Substitutions in a minibinder against the thioesterase YigI

The target was YigI, a medium/long-chain acyl-CoA thioesterase from Sphingomonadales. Its site combined helices bearing aromatic and aliphatic side chains, a loop histidine and a stretch of strand.

Target sequence: MPNSRFDSAEASLAYMRKVAVKGSGFTNWLDVEPLRVWEGISELRLKLRPEMTQHHGFAHGAIVGLMADNACAWAGASTVGDVVTGSYTINFLRPAQGKSLYAKGEVIKPGKRQVVVRADVWAESEDADPIHVATAQATIIPTGLSR

Starting binder, 63 residues: SLLDIVDALPLSEEDRESLEVAARLFDEYFRKKGIDPDSPEARREFENFVFQYLSAKKNSSSQ

The predicted pose of the binder on its target:
Amino acid sequence: MPNSRFDSAEASLAYMRKVAVKGSGFTNWLDVEPLRVWEGISELRLKLRPEMTQHHGFAHGAIVGLMADNACAWAGASTVGDVVTGSYTINFLRPAQGKSLYAKGEVIKPGKRQVVVRADVWAESEDADPIHVATAQATIIPTGLSR
Amino acid sequence: SLLDIVDALPLSEEDRESLEVAARLFDEYFRKKGIDPDSPEARREFENFVFQYLSAKKNSSSQ
């Protein structure tokens, strides 16, 4: 069982920010903010830019999908280190109306060669409860890079 | 261009619009990093994103 070398959620978060930058510059460039990455849990947020939304303020499905994919990957990485996404399935539940997207990932089944995770995405607004806009499951694969 | 990759695919209107936005965002990202968006490496990275997104949606309907 790979373990985190981290003494705290803050240390894990700092490490995951470093790894995410190395693993995907595009995600970091979009300013996807990791909020928590600890013990098989990930939480992340993306402030929606106008170009990420349709005329009615709904986030495009590819942006919602990006959040789900990263939530799965980061949850898995918190248990096994550097990872890639093997495969994932996403279901879109409701239009993503809001000013930000929040995603939470969770390891369902740990493992050394693959990790099974789930993720959920919500659209957030100041004046209303978050809208559950997508749910996903993924297989996350440890890369075996530098230990 | 990365839009050419999207143009070549048989997509619903919703998916086409969504992936065109993604293509523009990736193009901007590569240019800011000093990477030619038409380079094989840049195109492969964007193609992987497109494949992951479409595959994930397709697999969900078979569950």

The binder's second helix lay against target F26, W29 and H60, and its third against target A62, L66 and the strand from Y88 to F92. All structures and binding outcomes here were predicted, not measured. Each trial altered the parent sequence, meaning the best design up to that point.

Trial 1 combined F26Y and N59G. Binder F26 had rested on the target's own F26, and binder N59 on target T89. With this pair, predicted binding was essentially unaffected, and the parent sequence was kept. The tyrosine preserved the aromatic contact, while the glycine had no lasting partner, suggesting that the asparagine contributed little.

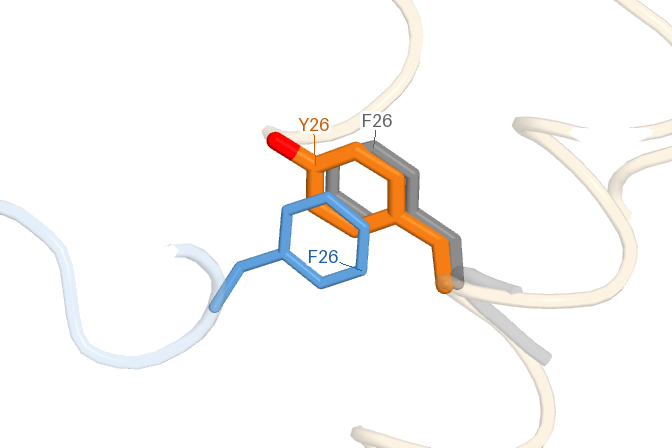
F26Y beside target F26, with the old side chain gray, the new one orange and the target's residues blue. These views use one predicted model apiece and draw its polar contacts as dashes; the text goes by what most predictions agree on, which may be fewer bonds.

Trial 2 made Y29F. The tyrosine had touched target G25, F26 and W29 and hydrogen-bonded to the backbone of that F26. As a result of the substitution, modelled affinity was neither appreciably gained nor lost, and it was not adopted. Phenylalanine kept the packing without the hydrogen bond, so the ring probably mattered more than its hydroxyl.

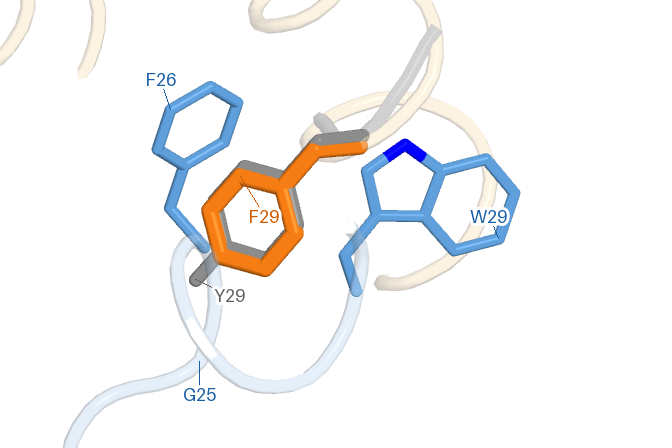
Y29F with target G25, F26 and W29.

Trial 3 made L25I, at a leucine nestled against target F26, W29 and L30. Swapping in isoleucine left a much weaker predicted binder, which could not be placed reliably on the target. Isoleucine is similarly hydrophobic but branches closer to the backbone, so shape was the likely difficulty.

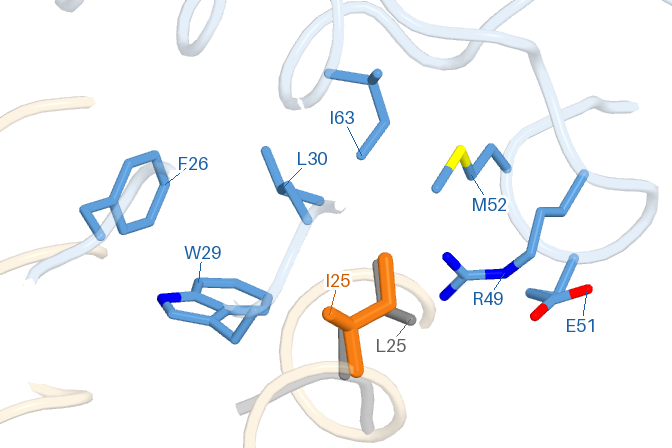
L25I amid target residues including F26, W29 and L30.

Trial 4 paired F26L with E28R. The phenylalanine had touched target F26, and the glutamate had lain on target W29, near the like charge of target E51. In silico, affinity declined steeply relative to the parent sequence. The arginine formed a salt bridge with target E51 but approached target R49, and the leucine met target W29 and L30. The binder shifted, and its L25 left target F26 and W29. That lost packing may have outweighed the new polar contacts, though neither substitution could be blamed alone.

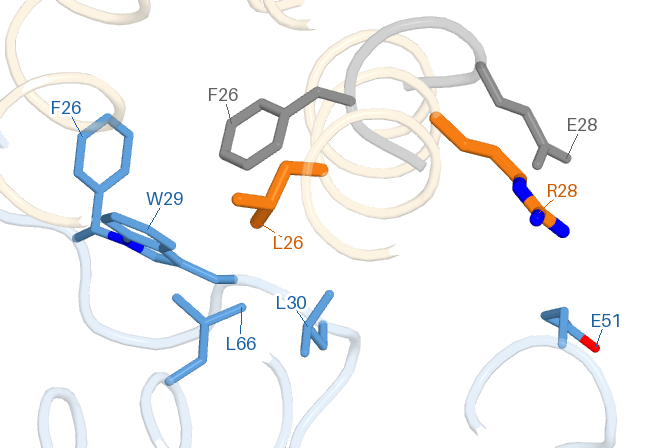
F26L and E28R with target F26, W29, L30, E51 and L66.

Trial 5 made S18Y. The serine had sat against target H60, hydrogen-bonding to the backbone of target G61 and A62. The substitution rendered the binder far less potent in the prediction, and no dependable binding arrangement emerged. A tyrosine was probably too large for a position so near the target backbone.

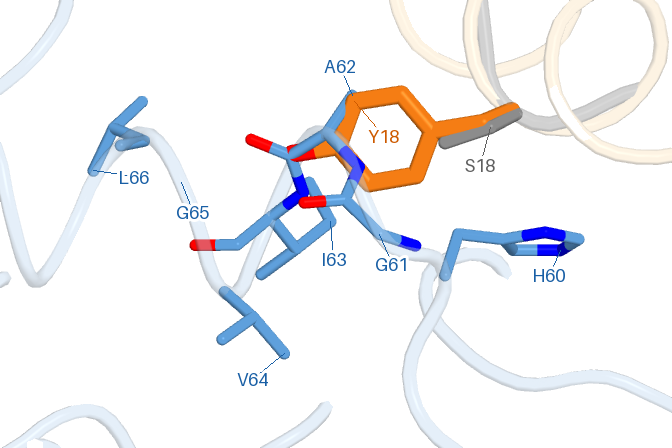
S18Y laid onto the earlier design's pose, near target H60, G61, A62 and their neighbours.

Trial 6 combined Y53R and S60E. The tyrosine had covered target G61, A62 and F92, and the serine had hydrogen-bonded to target N91 and the I90 backbone. Bearing both substitutions, the binder was predicted to bind much less strongly. The arginine touched target A62 and G65 and formed a salt bridge with D69, while the glutamate only grazed the strand. The new charge pair apparently could not make up for the lost ring packing, hydrogen bonds, or both.

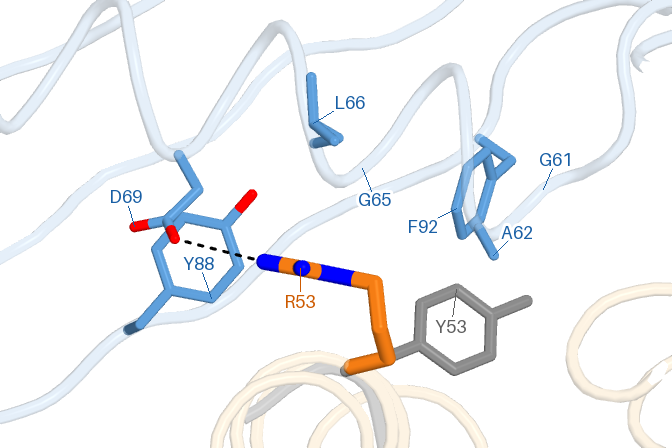
Y53R among target residues including A62, G65, D69 and F92.

Trial 7 made F49T, where the ring had leaned on target A62 and L66. Under this substitution, computed binding suffered badly, and the binder's placement became uncertain. A short, polar threonine presumably could not cover this hydrophobic patch.

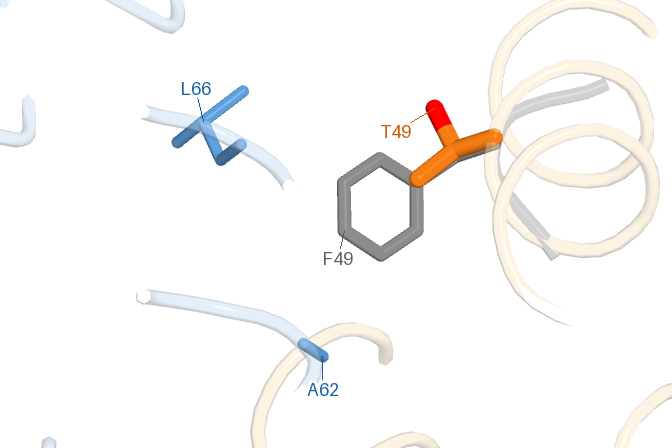
F49T with target A62 and L66.

Trial 8 made V21H, at a valine touching target H60. As a result, a great deal of predicted affinity was lost. There was no trustworthy complex to inspect, but the larger, more polar ring may have crowded the target's histidine.

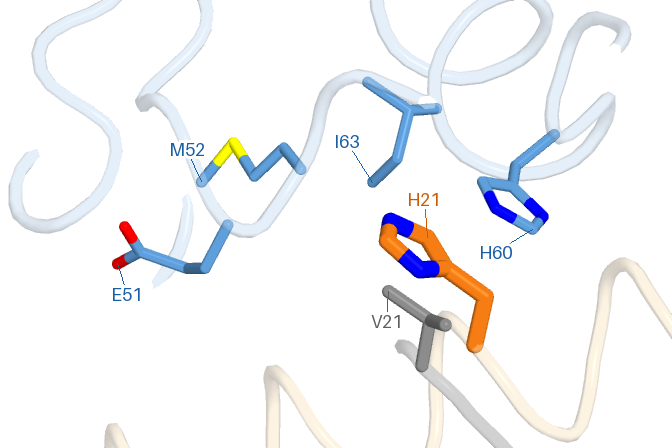
V21H with target E51, M52, H60 and I63.

Trial 9 made Q52K, where the glutamine had rested on target Y88. Swapping in lysine gave a stronger predicted binder, which became the parent sequence. The lysine still touched Y88, and added a salt bridge to target D69 and a hydrogen bond to target T85, although binder E17 slipped off target H60. Lysine likely suited this spot because its hydrocarbon stem could lie on the ring while its charged tip reached polar partners.

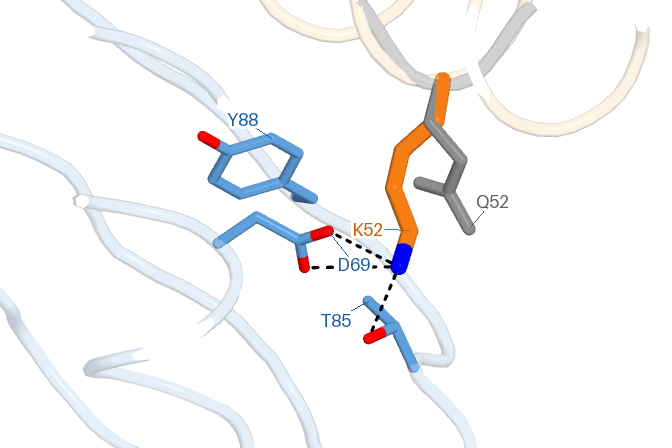
Q52K with target D69, T85 and Y88.

Trial 10 made Y29Q, replacing the ring that lay on target G25, F26 and W29. The variant's computed affinity declined relative to the parent sequence. Of those partners glutamine kept only W29, adding a hydrogen bond to the target L30 backbone, and binder L25 lost target F26. Taken with Y29F, this suggested a need for aromatic packing here.

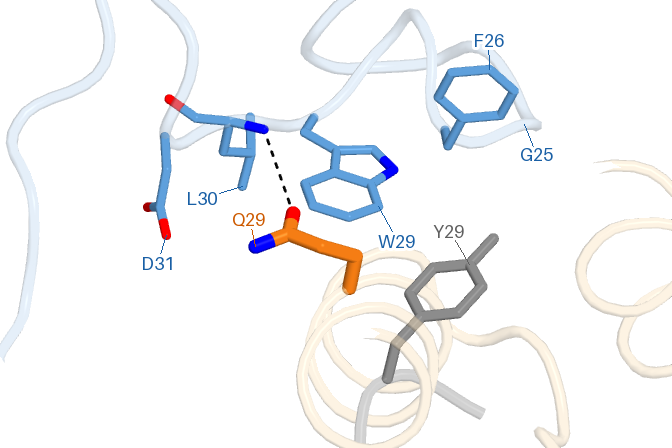
Y29Q with target G25, F26, W29, L30 and D31.

Trial 11 made K57V, at a lysine lying along target F92. This rendered the binder much less potent in the model. The valine touched target T89 instead, with backbone hydrogen bonds to target Y88 and I90, while binder Y53 lost target F92 and binder K52 lost target T85. A short, branched residue seemed to reseat this end of the helix unfavorably.

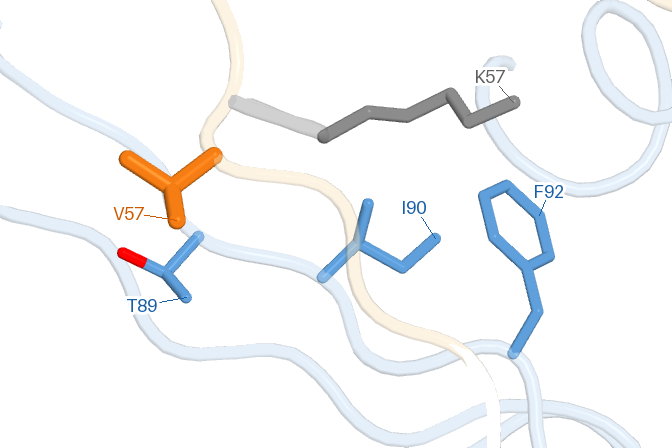
K57V with target T89, I90 and F92.

Trial 12 paired F26Y with Y53M. The old residues had touched target F26 and target G61, A62 and F92, respectively. Carrying both, the binder was expected to bind less strongly. The new tyrosine kept its partner, but the methionine touched only target G65. Losing the ring at position 53 was a plausible cause, although that change was not tested alone.

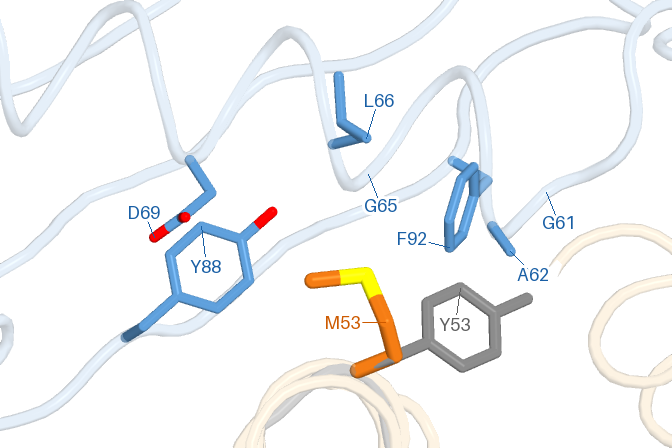
Y53M among target residues including G61, A62, G65 and F92.

Trial 13 combined E17Q and E28M. Binder E17 had only brushed target Q54 and H60, and binder E28 had lain on target W29. With this pair, predicted binding suffered greatly. The glutamine still brushed H60 and the methionine still met W29, so the local contacts did not explain the result. Elsewhere, binder S18 lost its hold on target H60 and A62, and binder K52 its hydrogen bond to target T85, which may have contributed.

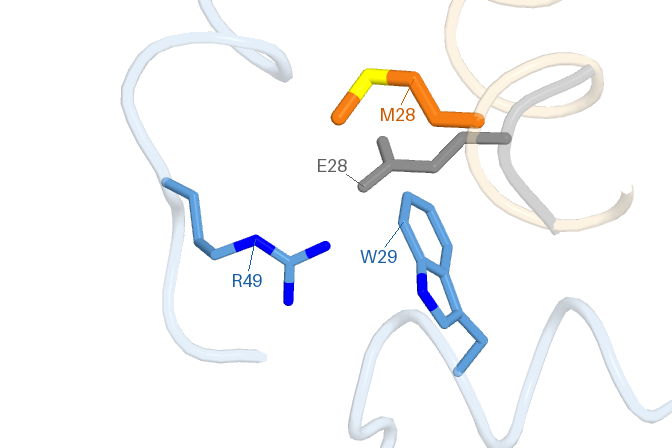
E28M with target W29 and R49.

Trial 14 paired Y29V with S60Q. The tyrosine had covered target G25, F26 and W29, and the serine had hydrogen-bonded to the target I90 backbone. As a result of the pair, much modelled affinity was lost. The valine met target W29 and L30, and the glutamine target N91 and F92. As in trial 4, the binder moved and its L25 left target F26 and W29, a probably costly change that could not be assigned to either substitution.

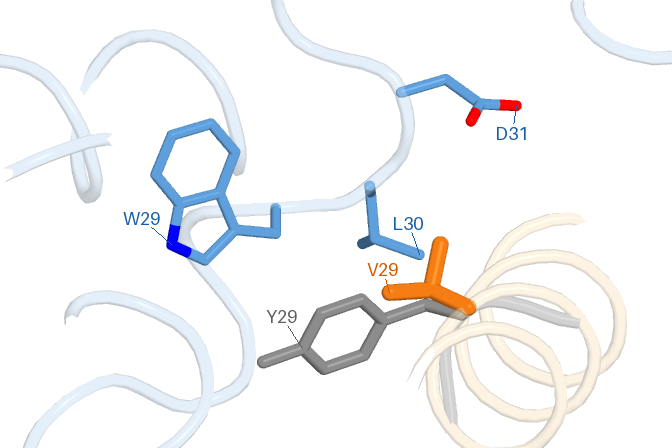
Y29V with target W29, L30 and D31, the old binder laid onto the new pose.

Trial 15 combined F26Y and S60G. The phenylalanine had touched target F26, and the serine had hydrogen-bonded to the target I90 backbone. Swapping in both left a stronger predicted binder, the new parent sequence. The tyrosine kept the aromatic contact, and the glycine only skimmed target T89, I90 and N91, so the contacts offered no clear explanation. Glycine might have let the helix end settle by the strand, but neither substitution was isolated.

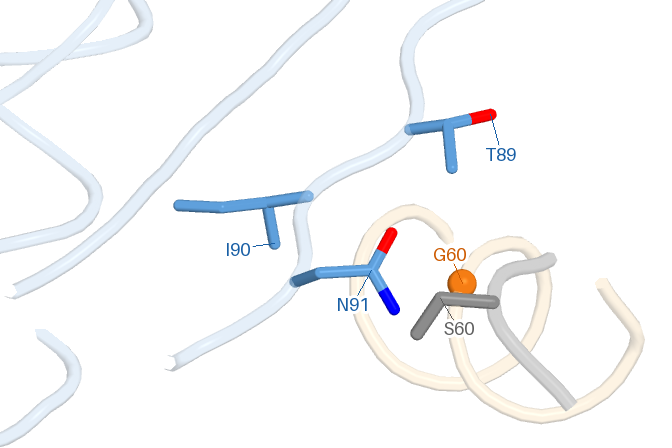
S60G with target T89, I90 and N91.

Trial 16 made V21A, at the valine against target H60. In silico, affinity improved over the parent sequence, and the substitution was carried forward. Alanine still touched H60, and binder L25 gained contact with target E51. Together with V21H, this suggested a tight space where a smaller side chain allowed a closer fit.

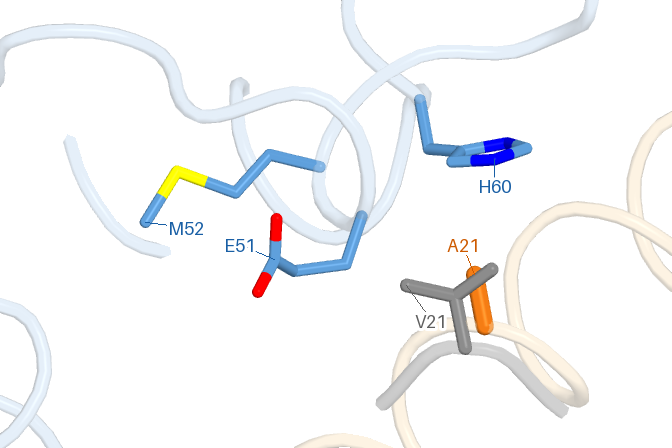
V21A with target E51, M52 and H60.

Trial 17 paired E45H with A56T. The glutamate had scarcely reached target F26, while the alanine had sat against target Y88, T89 and I90, sharing a backbone hydrogen bond with I90. The pair rendered the binder far less potent in the prediction. The histidine found no stable partner. The threonine kept the hydrogen bond but packed only against Y88, and binder K52 and N59 lost contacts with the strand. Extra bulk at position 56 may have disturbed the fit, though E45H could not be excluded.

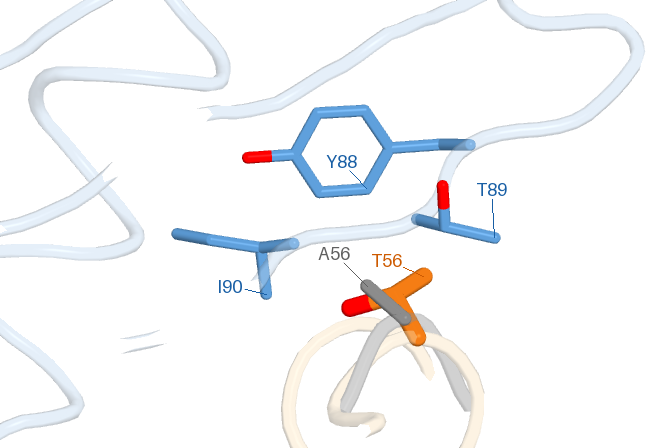
A56T with target Y88, T89 and I90.

The best design carried V21A, F26Y, Q52K and S60G. It was predicted to bind far better than the start, with a confidently modelled interface.

Final sequence: SLLDIVDALPLSEEDRESLEAAARLYDEYFRKKGIDPDSPEARREFENFVFKYLSAKKNGSSQ

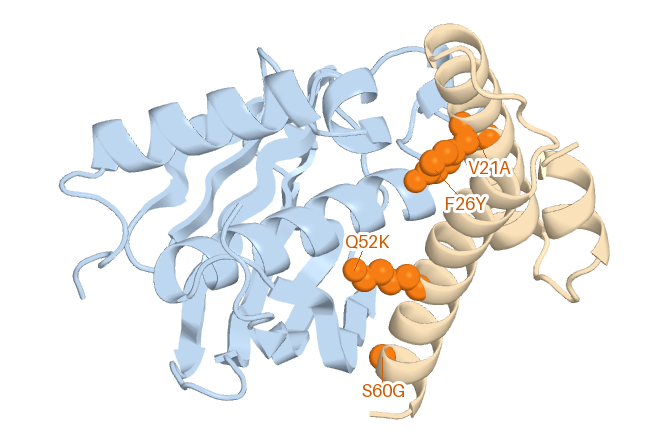
The whole final complex, with the target pale blue, the binder pale orange and side chains that differ from the start as orange spheres.

On the binder's second helix, the predictions favored small residues facing target H60, namely serine at 18 and alanine at 21. Around target F26 and W29, they favored leucine at 25 and aromatic rings at 26 and 29. On the third helix, they favored phenylalanine at 49 against target A62 and L66, and lysine at 52 reaching target D69. They also favored lysine at 57 against target F92 and, on the weaker evidence of paired substitutions, tyrosine at 53 and small residues at 56 and 60 beside the strand.

The predictions disfavored bulk at 18 or 21, the beta-branched replacements tried at 25, 49 and 57, and removal of the interface's aromatic rings. A new salt bridge accompanied better predicted binding when the central packing survived, but not when that packing was given up.